The target was a bacterial DUF4286 family protein.

Target sequence: MPFIARFSFDVPFGKKPAALALCKSWHRLEATLGWPEARVLEGSIGAPESRLEFEYQVESLSDLESMWNKLDDPRVAAFMEEEGNDLAPFVVPASNRWQIFRIRS

Starting nanobody, numbered sequentially along the chain: QVQLVESGGGSVQAGGSLRLSCAASGRTSGLKAMAWFRQAPGKERENVAVIILNGGSTYYAESVKGRFTISRDNAKNTVYLQMNSLKPEDTAVYYCAASRIGGSSSRYAFLYDYWGQGTQVTVSS

Modelled complex:
Amino acid sequence: MPFIARFSFDVPFGKKPAALALCKSWHRLEATLGWPEARVLEGSIGAPESRLEFEYQVESLSDLESMWNKLDDPRVAAFMEEEGNDLAPFVVPASNRWQIFRIRS
Amino acid sequence: QVQLVESGGGSVQAGGSLRLSCAASGRTSGLKAMAWFRQAPGKERENVAVIILNGGSTYYAESVKGRFTISRDNAKNTVYLQMNSLKPEDTAVYYCAASRIGGSSSRYAFLYDYWGQGTQVTVSS
């Protein structure tokens, strides 16, 4: 049974347009690492408007671990060293989390 | 759920030492990495040191290499940061963090799900 791995965080006031642009650059990097394409959600009714969520479908928990290990690739470090590519300014501290869901139907 | 409790912060003169401790409790068996981050006023939160719980590999920010040492006590689920040769630019709130993701490059704050409340370190000239 496949899983949804959801990464979510809150964006500081006024920074959401820039955060979304940076997330597109991250998703291009992720594709070169072999990550599945993320479905992007932003908060609306019933969820904070500051919230961004990224859902990745993986076939197994071992595939998820392999996906995360790709963050050790030197291309990730090189990407982060470029000005404007650090995600930290766009993440409200401690708001980030991964949640893993098994797909039942 | 994982709780992180920090201790050891305080004030010290430049050139001095401090040792921070972070005790993890709760459902700790899934944790793969623990780390220290810091945030100075007006600056972004930055990684200071990481320890990978399986195997004990460590990583340090360039600004603290040779001065700071991260270590752990397996029996107590406790991680330490020994800070030597402290400088005024080390002044910050220090945060302990823990993650269920333990790749060899666990320096990115967005990988950490659990955070302590922070402890102030102040280094005076």
């Amino acid at each position: 049974m496949p899983f949804i791995a959801r990464f979510s965080f809150d964006v500081p006031f006024g920074k959401k347009p820039a955060a979304l642009a940076l997330c597109k650059s991250w998703h291009r990097l992720e594709a070169t690492l072999g990550w599945p394409e993320a479905r992007v959600l932003e908060g609306s009714i019933g969820a904070p408007e500051s919230r961004l969520e990224f859902e990745y479908q993986v076939e197994s928990l071992s595939d998820l671990e392999s996906m995360w290990n790709k963050l050790d690739d030197p291309r990730v470090a090189a990407f982060m060293e470029e000005e404007g590519n650090d995600l930290a300014p766009f993440v409200v501290p401690a708001s980030n989390r991964w949640q893993i869901f098994r797909i039942r139907s | 759920q994982v709780q992180l409790v920090e201790s050891g912060g305080g004030s010290v003169q430049a050139g001095g030492s401090l040792r921070l401790s972070c005790a993890a409790s709760g459902r700790t068996s899934g944790l793969k990495a623990m780390a220290w981050f810091r945030q100075a006023p007006g600056k972004e939160r930055e990684n200071v040191a990481v320890i990978i719980l399986n195997g004990g590999s460590t990583y340090y920010a360039e600004s603290v290499k040779g001065r700071f040492t991260i270590s752990r006590d397996n029996a107590k689920n406790t991680v330490y940061l020994q800070m030597n040769s402290l400088k005024p630019e080390d002044t910050a709130v220090y945060y302990c963090a823990a993650s269920r993701i333990g790749g060899s490059s666990s320096r990115y704050a967005f990988l950490y799900d659990y955070w302590g409340q922070g402890t102030q370190v102040t280094v005076s000239s």

All structures and binding outcomes here were predicted from models of the target–binder complex, and none was measured.

## Mutant 1: position 107

Predicted binding after the binder swap p.Arg107Asn was, tentatively, unchanged. Arg107, in the CDR3 loop, had only grazed the target's Ala77, and the shorter, neutral asparagine made no lasting contact. There was apparently little to lose here, and the starting design remained the baseline.

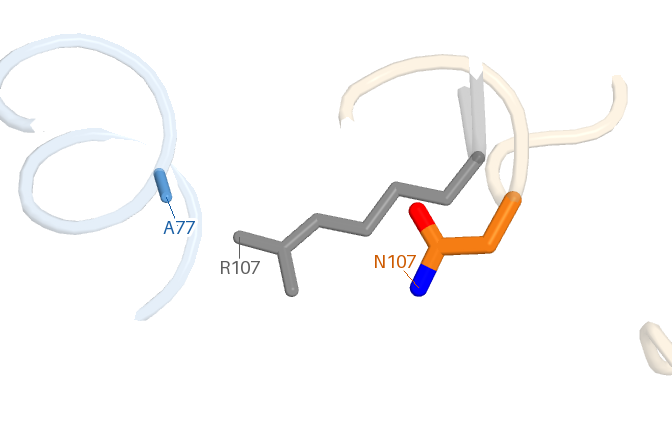
The p.Arg107Asn swap near target Ala77, with the old side chain in gray, the new one in orange and target residues in blue. Each close-up shows one of several predicted models, with close polar atoms joined by dashes; only those that persist from model to model count as bonds in the text.

## Mutant 2: positions 108, 112 and 113

Given p.Tyr108Arg, p.Tyr112Trp and p.Asp113Ser, the model expected greatly diminished binding. In the baseline's CDR3, Tyr108 lay against the target's Met80, the Tyr112 backbone hydrogen-bonded to target Asn96, and Asp113 bonded to the backbone of target Trp98. The mutant could not be placed reliably on the target. Putting a charge beside methionine may have hurt, but no single swap could be blamed, and none was kept.

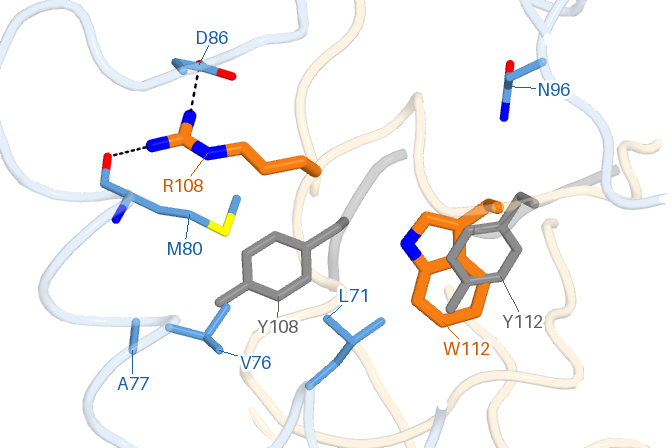
The p.Tyr108Arg and p.Tyr112Trp swaps, with target residues including Met80, Asp86 and Asn96.

## Mutant 3: positions 101 and 112

Computed against the baseline, p.Ile101Phe with p.Tyr112Arg was strongly negative for binding. The binder's Ile101 had nestled against the target's Trp68 and Trp98, while Tyr112 held Asn96 through its backbone. Again, no trustworthy binding arrangement emerged. A rigid phenyl ring might have crowded the tryptophans, or arginine might have unsettled the loop. Both swaps were dropped.

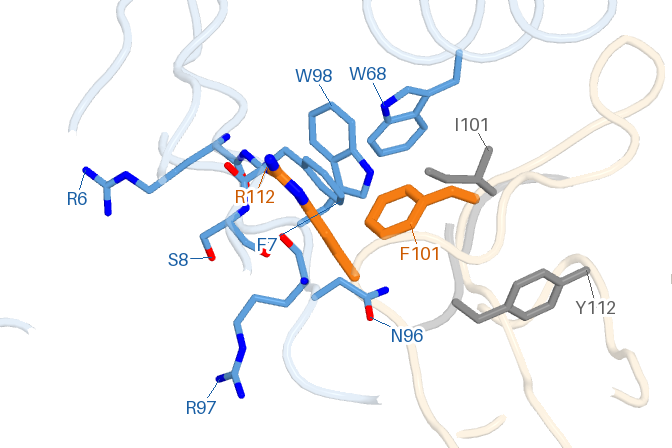
The p.Ile101Phe and p.Tyr112Arg swaps laid onto the earlier design's pose, with target residues including Trp68, Asn96 and Trp98.

## Mutant 4: position 110

The p.Phe110Trp mutant's predicted affinity increased greatly. In CDR3, Phe110 had touched the target's Phe7, Trp26 and Leu87. Tryptophan gave up Phe7 but kept the others and reached Met80, Ala88 and Val91, while preserving the backbone hydrogen bond to Asn96. The binder's Ser105 also settled against target Leu71. The larger indole ring probably filled this hydrophobic pocket more completely, and the mutant became the baseline.

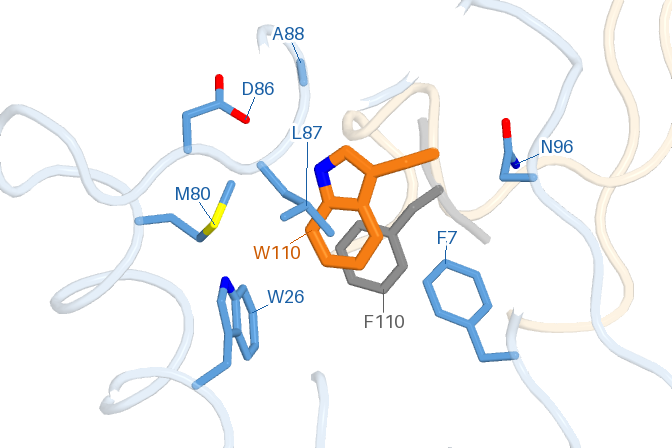
The p.Phe110Trp swap, with target residues including Phe7, Trp26, Met80, Leu87 and Ala88.

## Mutant 5: position 108

With p.Tyr108Leu, the binder was expected to bind much less strongly. Leucine still touched the target's Met80, as tyrosine had, but the binder's Trp110 lost Met80 and its Ile101 lost a contact with target Leu71. Hydrophobicity alone therefore seemed insufficient: the broad tyrosine ring may have helped seat the rest of CDR3. Tyr108 was retained.

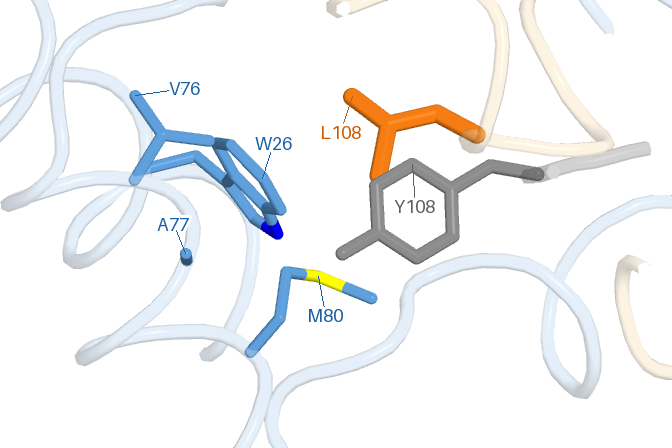
The p.Tyr108Leu swap, with target Trp26, Val76, Ala77 and Met80.

## Mutant 6: position 104

Modelled binding after p.Ser104Asn appeared about the same. Both residues hydrogen-bonded to the target's Asp72 through the CDR3 backbone, so exchanging one small polar side chain for another left the bond available. The baseline kept its serine.

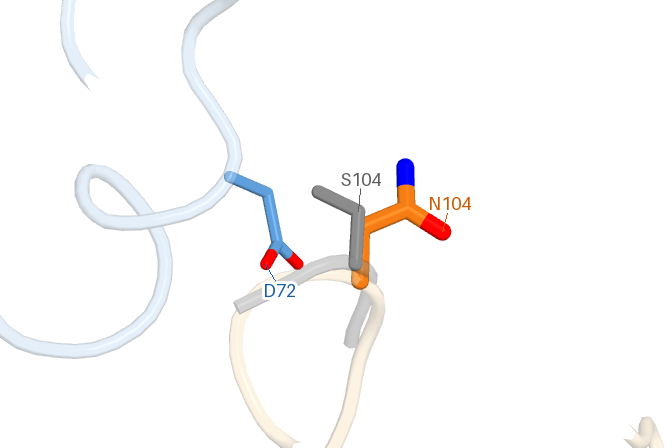
The p.Ser104Asn swap beside target Asp72.

## Mutant 7: positions 103 and 112

For p.Gly103Arg with p.Tyr112Arg, the model expected sharply diminished binding. The binder's Gly103 had brushed the target's Asp72, so arginine offered a complementary charge, yet the complex could not be modelled with confidence. This was another such result involving the replacement of Tyr112, whose backbone had bonded to target Asn96. Suspicion fell on that position, although bulk at 103 could also have interfered. Neither swap was kept.

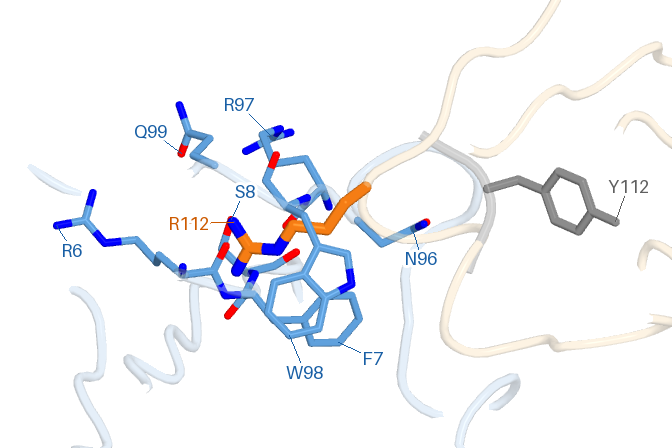
The p.Tyr112Arg swap laid onto the earlier design's pose, with target residues including Asn96, Arg97 and Trp98.

## Mutant 8: positions 32, 105 and 111

The computed outcome of p.Lys32His, p.Ser105Thr and p.Leu111Phe was strongly negative for binding. Lys32, in CDR1, had formed a salt bridge with the target's Glu65, which the shorter, mostly uncharged histidine only skimmed. In CDR3, Thr105 and Phe111 both stayed against target Leu71, but position 105 lost its backbone hydrogen bond to Asp72. The binder's Arg100 also lost its bond to the target's Trp98 backbone. The broken salt bridge was one plausible cause among several, and the baseline stood.

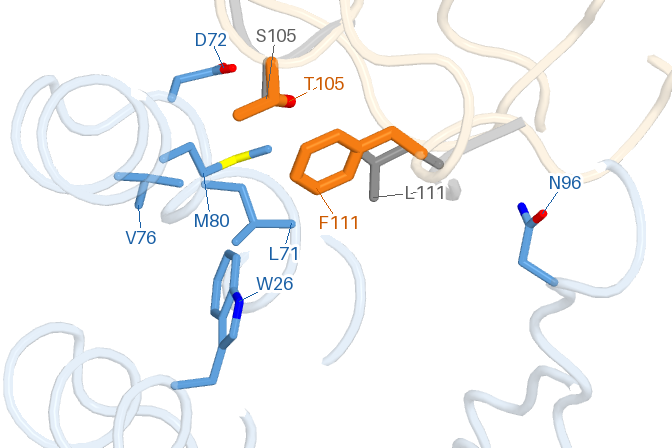
The p.Ser105Thr and p.Leu111Phe swaps, with target residues including Leu71, Asp72 and Asn96.

## Mutant 9: positions 102 and 111

Predicted affinity decreased for the mutant carrying p.Gly102Arg and p.Leu111Val. Where the binder's glycine had scarcely met the target's Asp72, arginine formed a salt bridge. Valine, however, lost leucine's contact with target Leu71 and only grazed Asn96. The new charge pair evidently did not offset the costs, which might have included the loss of glycine's flexibility. The pair was discarded.

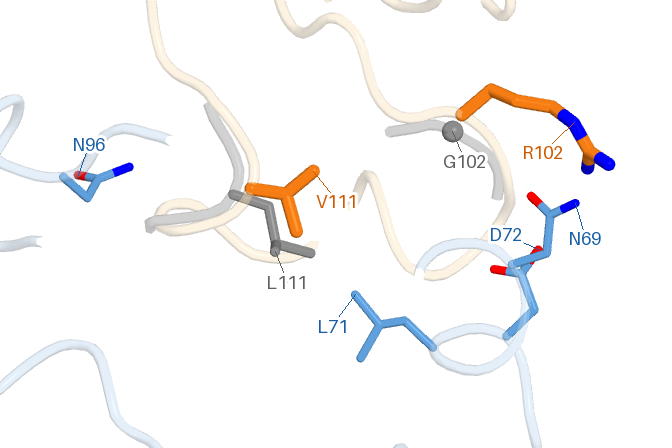
The p.Gly102Arg and p.Leu111Val swaps, with target Asn69, Leu71, Asp72 and Asn96.

## Mutant 10: positions 101, 108 and 111

Edited by p.Ile101Val, p.Tyr108Gly and p.Leu111Val, the binder was predicted to bind far less strongly. Val101 kept the target's Trp68 and Trp98, but neither new valine reached Leu71, and Gly108 retained only glancing contact with Met80 and Asp86. Hydrogen bonds from the binder's Arg100 and Ser105 also disappeared. Shrinking these side chains together probably left the interface underfilled, and the baseline was unchanged.

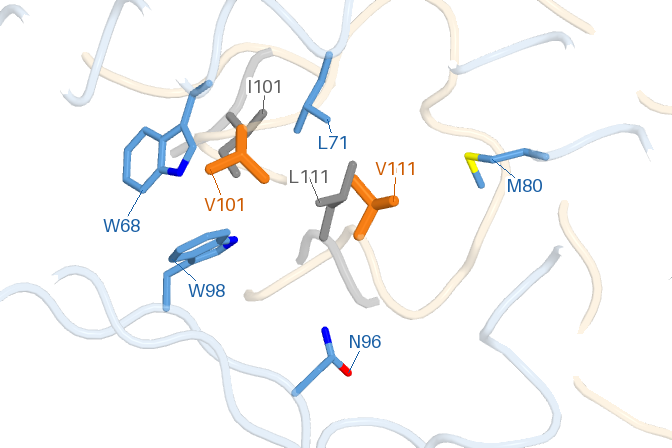
The p.Ile101Val and p.Leu111Val swaps, with target residues including Trp68, Leu71 and Trp98.

## Mutant 11: positions 105 and 112

Binding after p.Ser105Phe and p.Tyr112Leu was reduced in the prediction. Phe105 stayed against the target's Leu71 but lost serine's backbone bond to Asp72, while Leu112 preserved the backbone bond to Asn96. Elsewhere, the binder's Trp110 gained a hydrogen bond to target Asp86, and its Ile101 slipped off Leu71. The bulky ring may have displaced the loop, though the loss of Tyr112 could equally have mattered. Neither swap was carried forward.

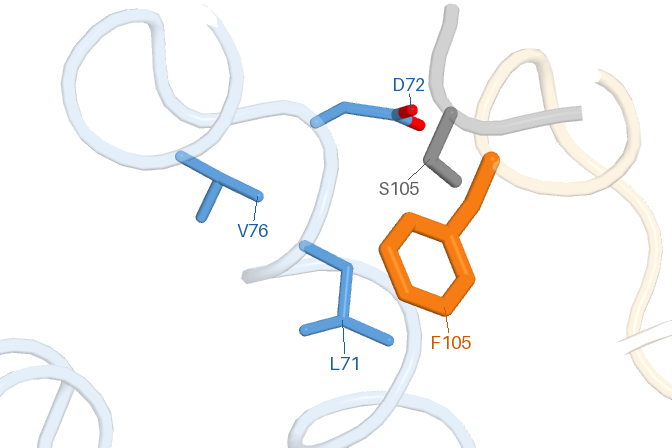
The p.Ser105Phe swap, with target Leu71, Asp72 and Val76.

## Mutant 12: position 111

Given p.Leu111Ile, the model expected essentially unaltered binding. Like valine, isoleucine left the target's Leu71 and only brushed Asn96. The binder's Asp113 gained contact with target Trp98, while its Trp110 lost Val91. This suggested that the Leu71 contact from position 111 was dispensable and might not explain the losses in the Val111 mutants. Leucine stayed in the baseline.

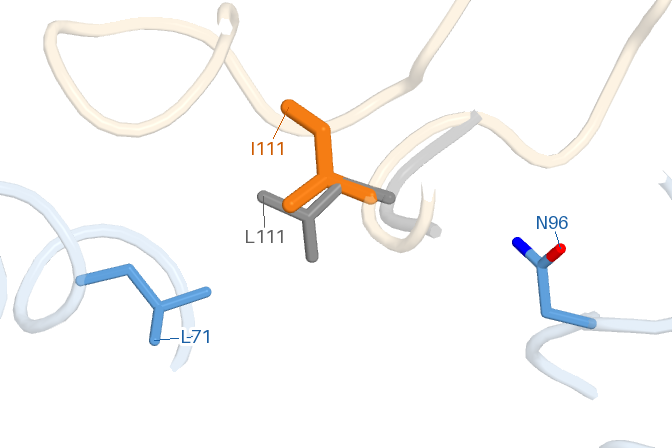
The p.Leu111Ile swap, with target Leu71 and Asn96.

## Mutant 13: positions 103 and 105

Computed against the baseline, p.Gly103Ala with p.Ser105Ile was positive for binding. Alanine turned glycine's marginal contact into close packing with the target's Leu71 and Asp72. Ile105 gave up serine's Leu71 contact and backbone bond to Asp72, instead covering Val76, Ala77 and Met80 on a nonpolar helical surface. The binder also gained a salt bridge from Arg107 to target Glu81, while Tyr108 rested against target Asp86 and Trp110 hydrogen-bonded to it.

Modest hydrophobic additions seemed to suit this region, although their separate contributions were unknown. Both swaps entered the baseline.

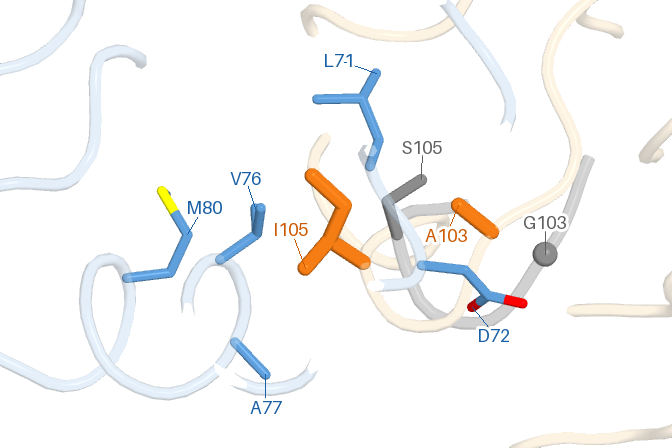
The p.Gly103Ala and p.Ser105Ile swaps, with target Leu71, Asp72, Val76, Ala77 and Met80.

## Mutant 14: position 110

The p.Trp110Phe mutant's computed affinity decreased. Restoring phenylalanine recovered the target's Phe7 and kept Trp26, Met80, Leu87 and the backbone bond to Asn96. It lost Ala88, Val91 and the hydrogen bond to Asp86, for which a phenyl ring has no donor. The reversal supported the earlier inference that the larger indole suited the pocket better, and Trp110 was retained.

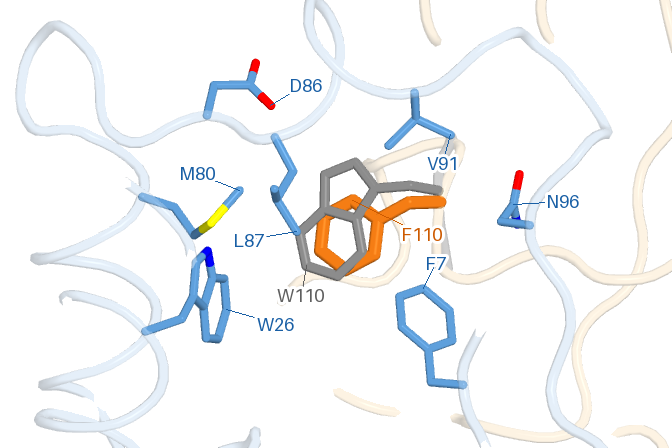
The p.Trp110Phe swap, with target residues including Phe7, Trp26, Asp86, Leu87 and Val91.

## Mutant 15: positions 101 and 110

With p.Ile101Leu and p.Trp110Leu, the binder was expected to bind much less strongly. Ile101 had fitted against the target's Trp68, Leu71 and Trp98, and Trp110 had occupied the pocket around Trp26 and Leu87. With leucine at both positions, the model found no dependable placement. An underfilled pocket would agree with the phenylalanine result, but altered branching at 101 may also have contributed. The baseline stood.

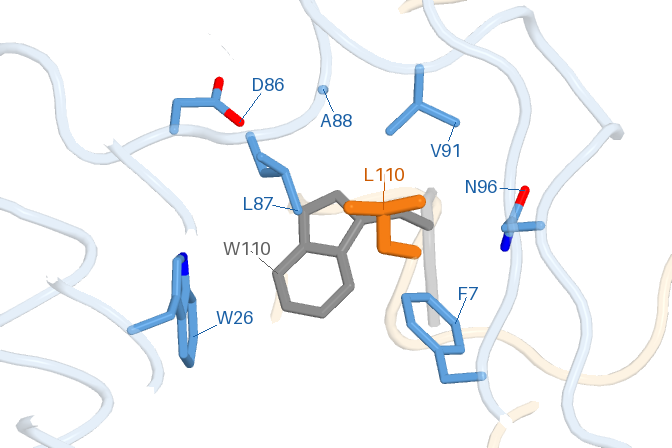
The p.Trp110Leu swap, with target residues including Trp26, Asp86, Leu87 and Val91.

## Mutant 16: position 104

Predicted binding after p.Ser104Ala was reduced. The binder's backbone hydrogen bond to target Asp72 persisted, so the contacts did not explain the loss. Since asparagine had been tolerated, a polar side chain might have helped the loop's shape or solvation. Serine was kept.

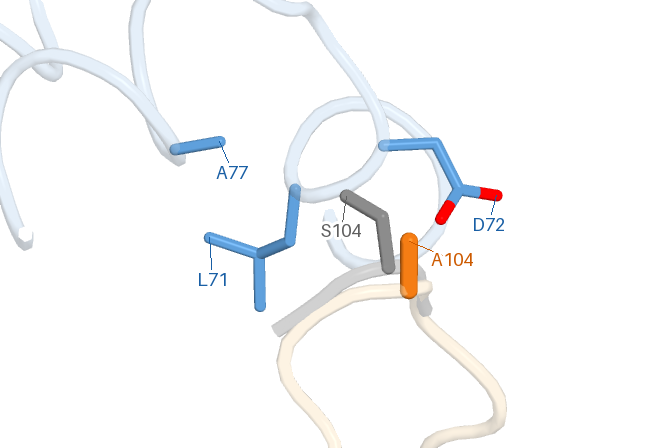
The p.Ser104Ala swap, with target Leu71, Asp72 and Ala77.

## Mutant 17: positions 32, 100 and 109

Given p.Lys32Arg, p.Arg100Tyr and p.Ala109Ser, the model expected improved binding. Arg32 preserved the CDR1 salt bridge with the target's Glu65. In CDR3, Tyr100 traded arginine's hydrogen bond to the target's Trp98 backbone for contact with Trp68. Ser109, like alanine, only grazed target Asn96, and now also brushed Ala88, while the binder's Trp110 lost Val91. The new aromatic pairing was a plausible source of the gain, but no swap was tested alone. All were carried forward.

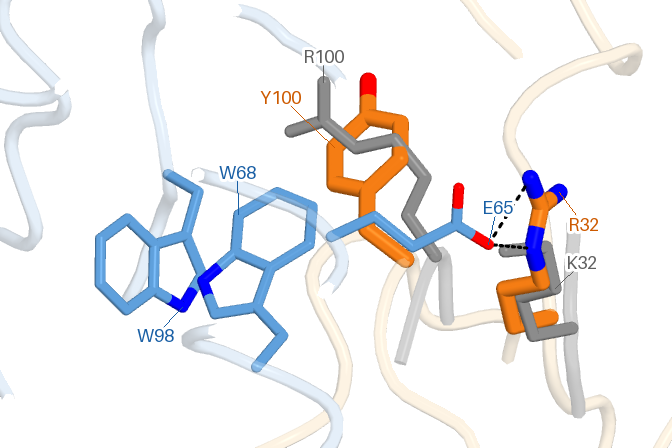
The p.Lys32Arg and p.Arg100Tyr swaps, with target Glu65, Trp68 and Trp98.

## The final design and the target's preferences

Mutant 17 was the best design overall, with a confidently modelled interface and far better predicted binding than the starting nanobody. It carried p.Lys32Arg, p.Arg100Tyr, p.Gly103Ala, p.Ser105Ile, p.Ala109Ser and p.Phe110Trp.

Final sequence: QVQLVESGGGSVQAGGSLRLSCAASGRTSGLRAMAWFRQAPGKERENVAVIILNGGSTYYAESVKGRFTISRDNAKNTVYLQMNSLKPEDTAVYYCAASYIGASISRYSWLYDYWGQGTQVTVSS

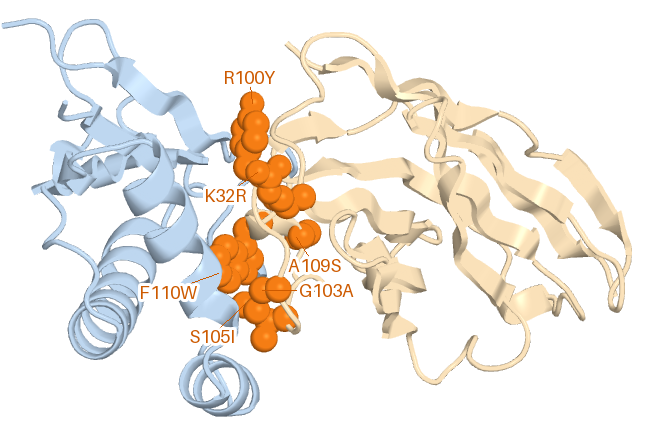
The whole final complex, with the target in pale blue, the binder in pale orange and side chains differing from the start as orange spheres.

The predictions favored a largely hydrophobic CDR3. The clearest preferences, each isolated by a single swap, were tryptophan at binder position 110, in the pocket lined by the target's Trp26, Met80, Leu87 and Ala88, and tyrosine at 108, against Met80 and Asp86. Evidence from combined swaps favored Tyr100 and Ile101 beside target Trp68, a small alanine at 103 beside Leu71, and isoleucine at 105 over Val76 and Ala77.

Around this core, the models favored a positive side chain at binder position 32 facing target Glu65, and a small polar one at 104, whose backbone bonded to Asp72. The binder's Trp110 and Tyr112 backbones held target Asn96, its Asp113 bonded to the Trp98 backbone, and its framework Trp115 rested on Ala94. Positions 107 and 111 tolerated asparagine and isoleucine, respectively.

The predictions argued against shrinking the rings at 108 and 110 or placing alanine at 104. Less certainly, because these swaps came only in combinations, they disfavored replacing Ile101 or Tyr112, removing the charge at 32, and putting arginine at 102 or 103 or phenylalanine at 105.